Our target was a FeoC-like transcriptional regulator from Alphaproteobacteria: MPLMLDLKTHIDAQDSVSVTDLSYRFGISPDAVRGMLQHWIRKGAIEKQIQPLPCGGCTVSNLCSSCSVPSETEYYVPVLAD

Our starting binder was an antibody Fv: VH: QVQLVQSGAEVKKPGESVKVSCKASGYTFPIRYIHWVRQAPGQGLEWMGWIRTHLGETQYNEKFKGRVTITADKSTSTAYMELSSLRSEDTAVYYCARKSFPFNYWGQGTTVTVSS VL: DIQMTQSPSSLSASVGDRVTITCKASQNIKILLAWYQQKPGKAPKLLISSAFLLQSGVPSRFSGSGSGTDFTLTISSLQPEDFATYFCQQYHSSPRTFGQGTKVEIK

Computed backbone of the complex, before any changes:
Amino acid sequence: MPLMLDLKTHIDAQDSVSVTDLSYRFGISPDAVRGMLQHWIRKGAIEKQIQPLPCGGCTVSNLCSSCSVPSETEYYVPVLAD
Amino acid sequence: QVQLVQSGAEVKKPGESVKVSCKASGYTFPIRYIHWVRQAPGQGLEWMGWIRTHLGETQYNEKFKGRVTITADKSTSTAYMELSSLRSEDTAVYYCARKSFPFNYWGQGTTVTVSS
Amino acid sequence: DIQMTQSPSSLSASVGDRVTITCKASQNIKILLAWYQQKPGKAPKLLISSAFLLQSGVPSRFSGSGSGTDFTLTISSLQPEDFATYFCQQYHSSPRTFGQGTKVEIK
């Protein structure tokens, strides 16, 4: 459980953190990060969120020449205790 | 919409203290972390420290340790930065920021001028 | 502290030019680097996190690359609204430190 606790501790120390930053910081794959964080999600200690599209549903391929499409990014936030 | 609204400009004399406020508005307070960053005229950005607003835990840049105090009042959704023993080189714009992915919200800045 | 060094300190370019700004860290920061744009009298605006992740609402002409110690911000086709100062910032270690800035002037 040391790595799983280290992930939780790091997320608690940040307002939010992306799955990419966690993967690079701890040297583990994004899928390994997601798998370990499911433990904390089930405990209600952290929450997964996804970055919204910048153009409110604009598709990249053909429609919005002025619209940038962000990388879709998963991030995690600590759940505040009530 | 989360907004960070800071207190107005201050003019101070050397040796005095200044306390800048940063009020969060929107449904997401308490914001867990508020950072303070300053920028002297014509200069780059300098990180001063942060507070975990619900726990009161802080971390300071060693450069400012002993002169800076960061606090928060959960009941008013407001964070504060106090800088003591002001010198002329403390003249700067002071920003509060919520630095978290994917949200990075900055206050409008508070100009503090230290002059004799 | 981790020192962040930007190059160049200023540049002039025309609308439509490709602009490249570099940022060098004194230590390995992996990909834990952000890029900001700051216009006069305004707070910084986050453009890129994780060295390469474009923030929501940032035009696709902005891109970032690099890892370890060497990082690049690129504007593929400079626009009039891109006149600003650009800063890198490492968030690998405390204290969080910024580059000195690169002023981009449009001819």

The site centred on the target's Q14, D15 and S16 loop and the helix carrying D21, Y24 and R25, with Y75 and L80 offering surfaces for packing. I'll label binder residues HC for the heavy chain and LC for the light, numbering sequentially along each. Every structure and outcome here came from computation, and none was measured.

## Design 1

Looking at Y to R at LC position 91, the predicted binding verdict was unfavorable against the starting design, our first reference. This CDR-L3 tyrosine had rested against target D21 and hydrogen-bonded to it. Arginine might seem a natural partner for aspartate, but the variant could not be placed reliably. Perhaps the ring's fit mattered more than charge.

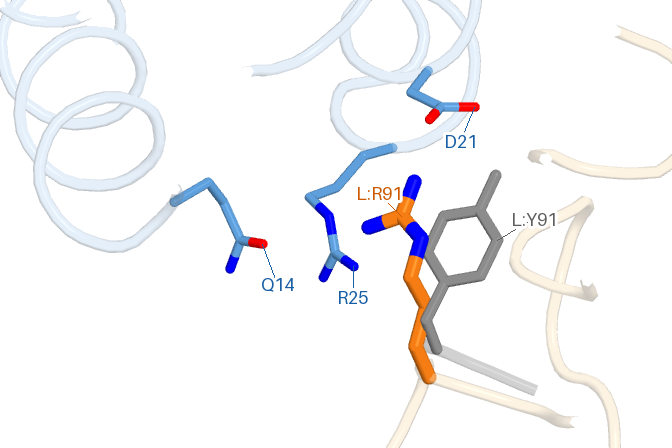
Y to R at LC 91 on the earlier pose, with the old side chain gray, the new one orange, and target Q14, D21 and R25 blue. The close-ups each come from a single predicted structure, whose polar contacts are dashed; some don't hold up in repeat predictions, and the text doesn't count them.

## Design 2

Let's talk about R to V at HC position 32, R to I at HC 52, and H to Q at LC 92. Together they hurt predicted binding. HC R32 had leaned on target P78 and L80, while HC R52 had hydrogen-bonded to the backbone of target D12, which an isoleucine side chain cannot do. No trustworthy structure emerged to test that explanation.

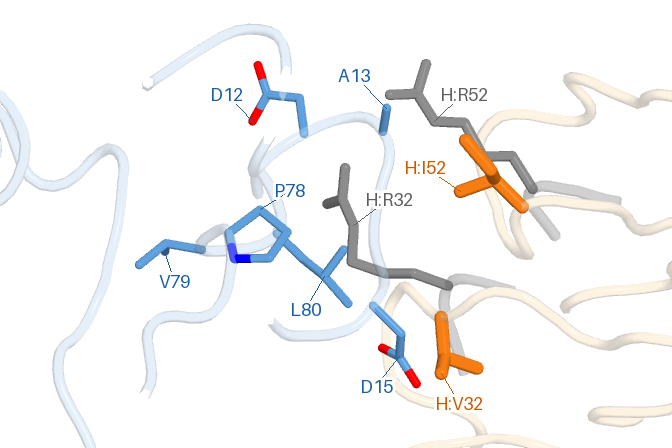
R to V at HC 32 and R to I at HC 52, overlaid on the earlier pose near target D12, P78 and L80.

## Design 3

Once H to W at HC position 54, P to W at HC 102, and F to H at LC 52 were considered, binding was expected to decrease. HC H54 had met target L80, and HC P102 had met target Q51 and Y75. Two tryptophans may have crowded those spots, though their placement remained uncertain.

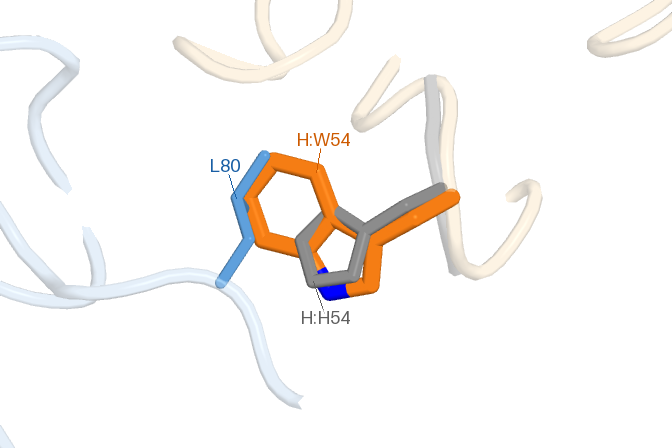
H to W at HC 54, overlaid on the earlier pose beside target L80.

## Design 4

The sequence containing H to D at LC position 92 was predicted to bind more loosely. An acid near target R25 sounds attractive, but LC H92 had bonded to that arginine through its backbone, so its side chain was not necessarily positioned for a salt bridge. Without a dependable pose, the cause stayed open.

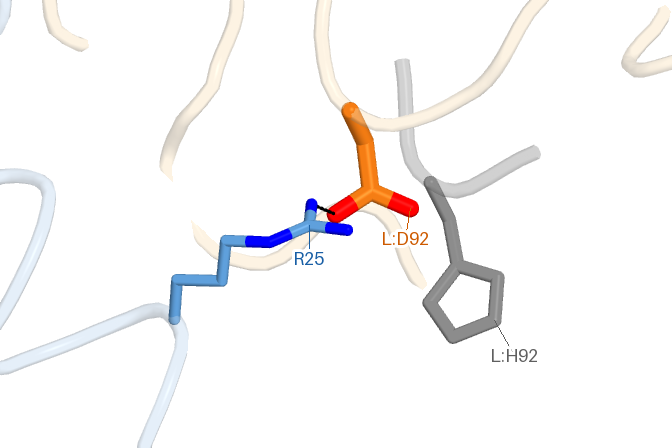
H to D at LC 92, with target R25.

## Design 5

With F to P at HC position 101, K to Y at LC 30, and L to I at LC 53, the modelled interaction was essentially unaffected. Proline, which lacks a backbone NH, gave up HC F101's backbone hydrogen bond to target S16, along with its packing against S18, T73 and Y75. LC Y30 traded lysine's hydrogen bonds for packing on target R25, and LC I53 reached target E72. Gains and losses may have cancelled, and the reference stayed.

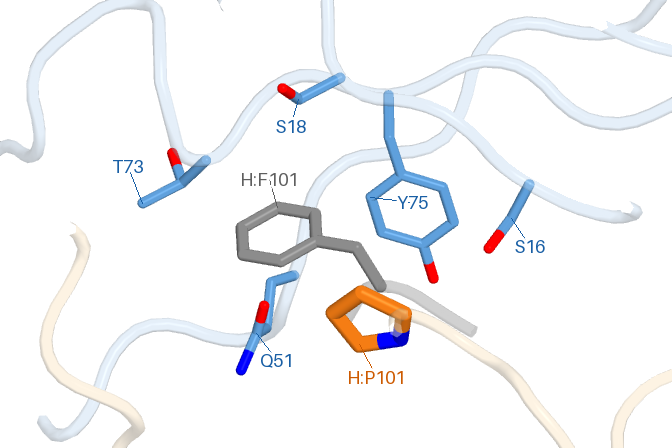
F to P at HC 101, among target S16, S18, Q51 and Y75.

## Design 6

For Y to I at HC position 33, P to F at HC 102, and I to Y at LC 31, the computed verdict was unfavorable. HC Y33 had hydrogen-bonded to the target backbone at D12, A13 and Q14. Isoleucine plausibly suited that polar stretch poorly, but with two other residues enlarged and no reliable pose, I couldn't assign blame.

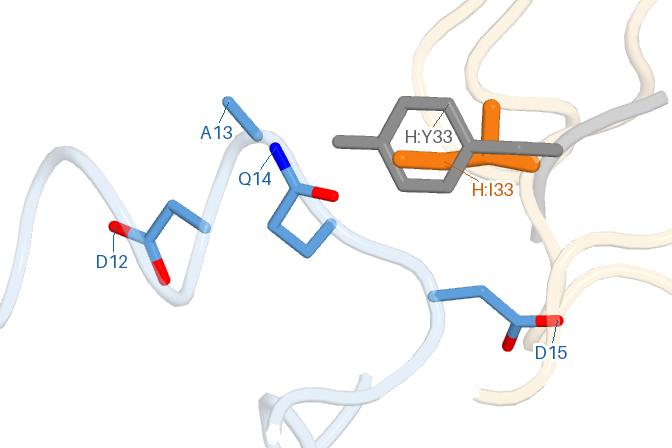
Y to I at HC 33, with target D12 through D15.

## Design 7

Let's turn to F to L at HC position 101, K to Y at LC 30, and L to E at LC 32. They greatly helped predicted binding, and this design became the reference.

In CDR-L1, LC L32 had laid a hydrophobic side chain against charged target D21 and R25. Glutamate kept the packing on R25 and added a salt bridge, while LC Y30 settled against the same arginine. HC L101 retained contact with target Y75. The binder also shifted, letting LC S49 and S50 hydrogen-bond to target Y75 and S18, respectively. Charge pairing was an appealing explanation, but no design tested the glutamate alone.

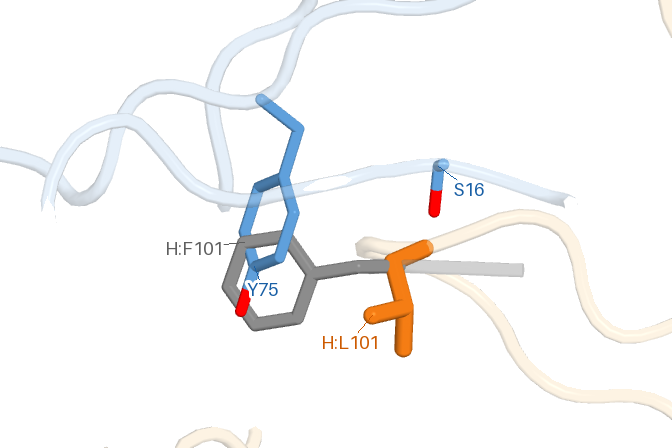
F to L at HC 101 near target S16 and Y75, with the old binder overlaid on the new pose.

## Design 8

Once R to I at HC position 52, P to I at HC 102, and F to Y at LC 52 were introduced, binding was expected to fall far below the reference. LC F52 had lain against target T20 and Y24, whereas both HC residues had only grazed the target. The variant had no convincing pose, and those contacts didn't explain so large a loss. Removing proline might have loosened CDR-H3.

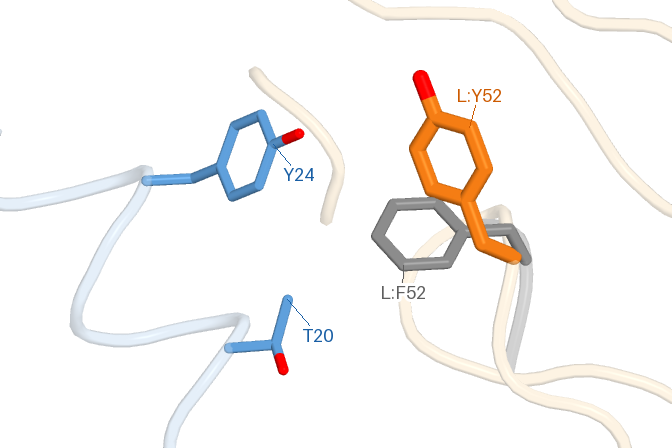
F to Y at LC 52, overlaid on the earlier pose beside target T20 and Y24.

## Design 9

The sequence containing I to M at HC position 31 was predicted to bind more tightly and became the reference. Isoleucine had only brushed target L80, and methionine made no lasting target contact. Its CDR-H1 neighbours gained instead: HC R32 formed a salt bridge with target D15, and HC Y33 packed against target D12. The benefit was probably indirect, perhaps because an unbranched side chain let the loop settle differently.

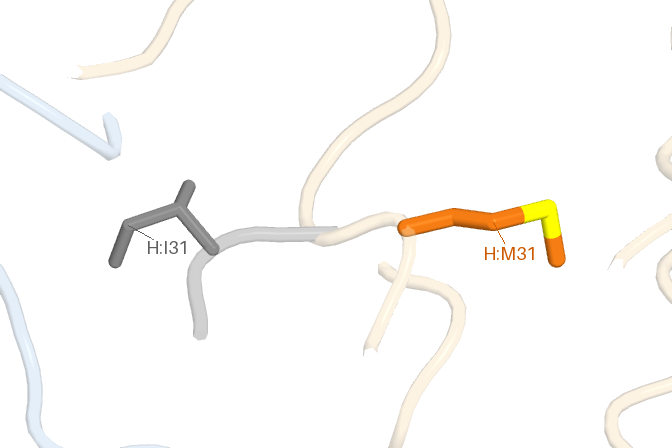
I to M at HC 31, with the old binder overlaid on the new pose and no target residue close enough to show.

## Design 10

With P to T at HC position 30, the modelled interaction suffered. Proline had sat against target L80, which threonine scarcely reached. HC R32 also lost its salt bridge to target D15 and its contacts with V77 and P78. New contacts elsewhere apparently did not compensate, suggesting that proline's rigid ring had helped position CDR-H1.

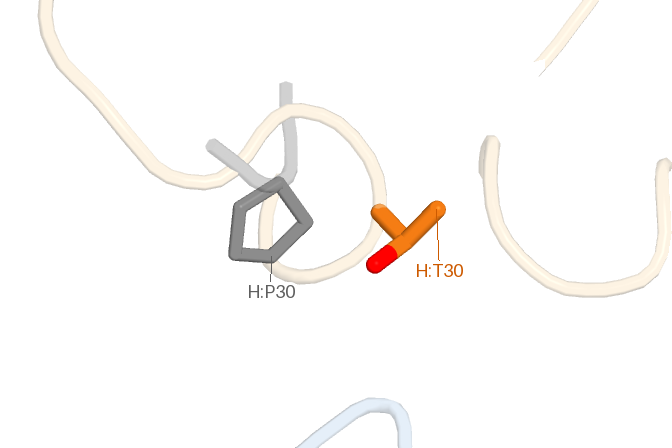
P to T at HC 30, with the old binder overlaid on the new pose and no target residue within drawing range.

## Design 11

Looking at Y to N at HC position 33, I to V at LC 31, and S to W at LC 94, the predicted verdict was favorable, and all three were carried forward.

The smaller HC N33 kept contact with target D15, and as the binder shifted, HC H35 and W50 joined it there. LC W94 hydrogen-bonded to the backbone of target A13, where serine had made no consistent contact, and LC V31 stayed against target Y24. Trimming one side chain and extending another may have improved the fit around this loop. HC R32 lost its bridge to target D15, so that pairing was evidently dispensable here.

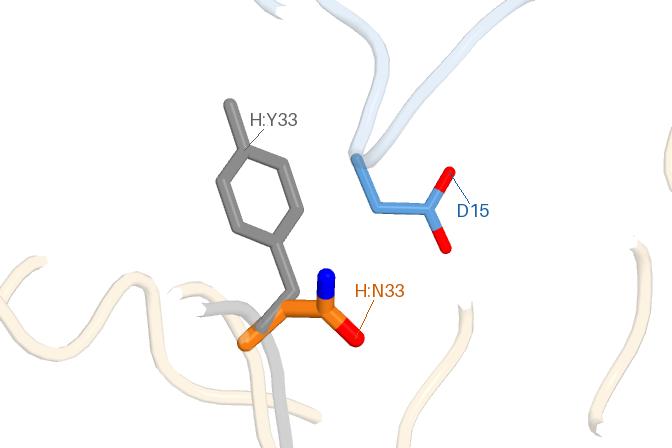
Y to N at HC 33 beside target D15, with the old binder overlaid on the new pose.

## Design 12

Let's consider R to V at HC position 52, L to N at HC 101, and H to Q at LC 92. They hurt predicted binding badly. Valine preserved packing on target L80 but lost arginine's hydrogen bonds to the backbone of D12 and Q14. HC N101 gained bonds to target Q14 and S16, yet HC K99 lost its salt bridge to target D15, and HC S100 its bond to target S16. The new polar contacts may have come at the cost of more valuable ones.

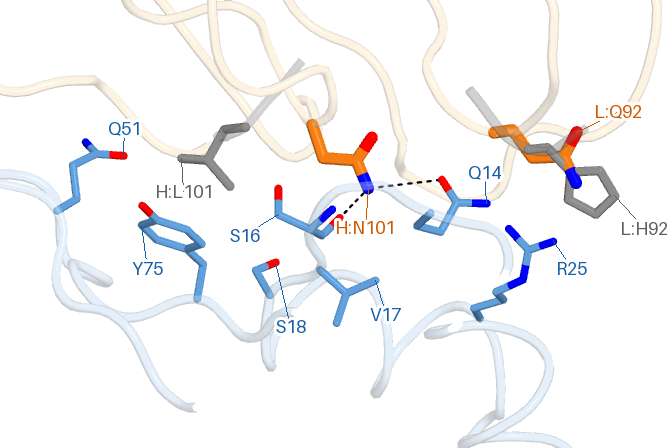
L to N at HC 101 and H to Q at LC 92, with target Q14, S16, R25 and Y75.

## Design 13

Once F to G at HC position 29, Y to K at LC 30, and S to R at LC 56 were made, binding was expected to drop sharply. LC Y30 had covered target Y24 and R25, while lysine met only the like-charged R25. LC R56 lost serine's close contact with target P54. HC F29 had no stable target contact, but glycine could have removed internal support for CDR-H1. The pose moved, and any of the three might have contributed.

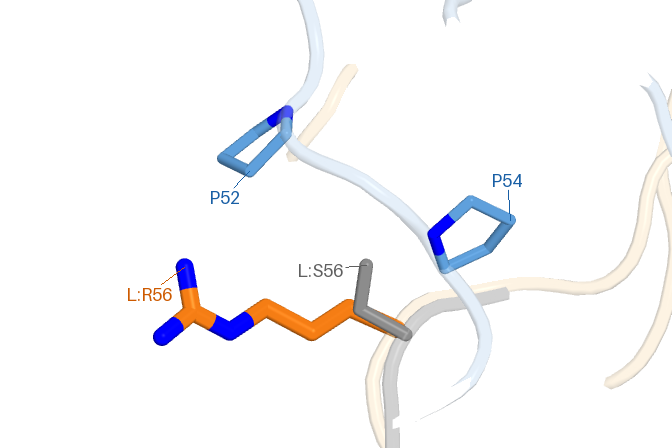
S to R at LC 56 near target P52 and P54, with the old binder overlaid on the new pose.

## Design 14

The sequence containing L to S at LC position 53 was predicted to bind about as tightly as the reference, which stayed in place. Serine gave up leucine's packing against target T20 and E72, while LC H92 gained a hydrogen bond to target R25. Either that CDR-L2 packing contributed little or the new bond offset its loss.

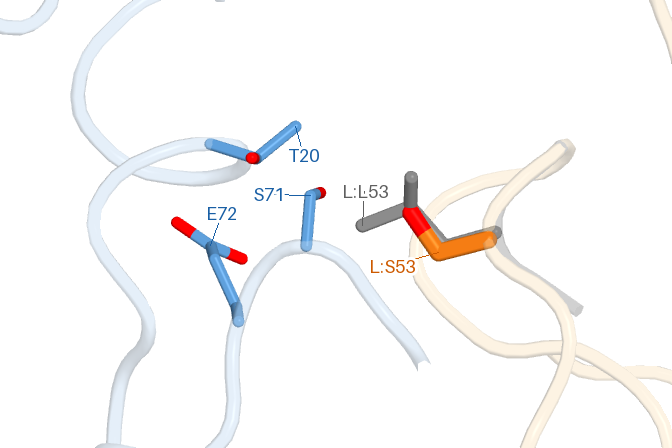
L to S at LC 53, with target T20, S71 and E72.

## Design 15

With N to D at HC position 33, L to G at LC 54, and Y to H at LC 91, the computed interaction suffered. HC D33 hardly met target D15, consistent with repulsion between two acids, and HC K99 lost its salt bridge there. The shorter LC H91 also failed to keep tyrosine's hydrogen bond to target D21. Both changes were plausible causes.

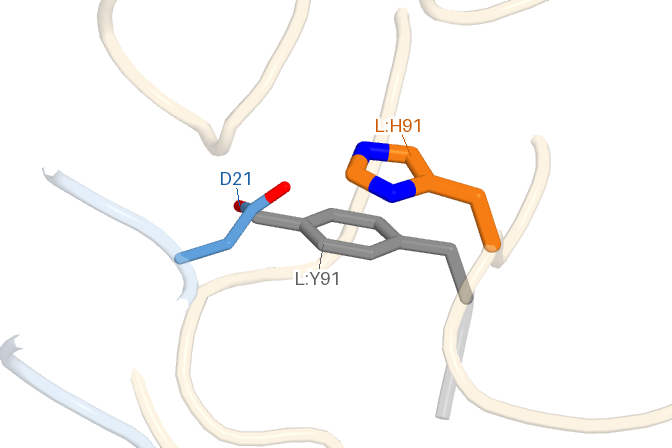
Y to H at LC 91, with target D21.

## What the predictions favored

Design 11 was the best overall, with far stronger predicted binding than the start. It carried HC M31, N33 and L101, and LC Y30, V31, E32 and W94: VH: QVQLVQSGAEVKKPGESVKVSCKASGYTFPMRNIHWVRQAPGQGLEWMGWIRTHLGETQYNEKFKGRVTITADKSTSTAYMELSSLRSEDTAVYYCARKSLPFNYWGQGTTVTVSS VL: DIQMTQSPSSLSASVGDRVTITCKASQNIYVELAWYQQKPGKAPKLLISSAFLLQSGVPSRFSGSGSGTDFTLTISSLQPEDFATYFCQQYHSWPRTFGQGTKVEIK

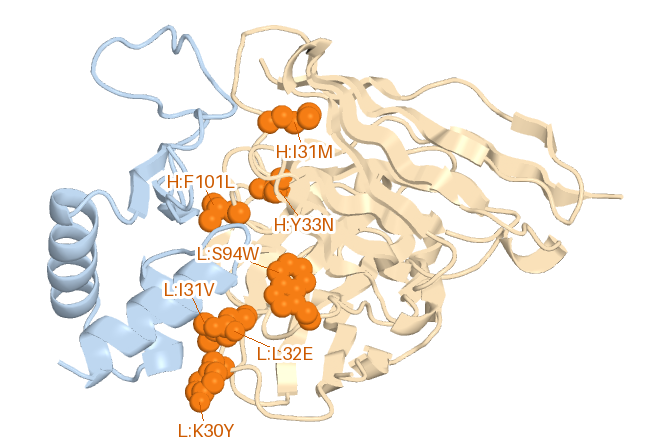
The final complex, with the target pale blue, the binder pale orange, and side chains that differ from the start as orange spheres.

The predictions favored surrounding target D15 with complementary partners: positive HC K99 and LC R96, hydrogen-bonding HC H35, aromatic HC W50, and a small, neutral, polar residue at HC 33. HC R52 and LC W94 supplied hydrogen bonds to the nearby target backbone. On the helix, they favored LC Y91 and S50 bonding to target D21, an acid at LC 32 facing target R25, and aromatic LC Y30 and F52 against target Y24. Several of these preferences came from grouped replacements or the final structure alone.

Single replacements supported methionine at HC 31 and proline at HC 30, and argued against arginine at LC 91 or aspartate at LC 92. Grouped ones cautioned against an acid at HC 33, glycine at HC 29, a hydrophobic substitute for HC R52, or a bulkier one for HC P102.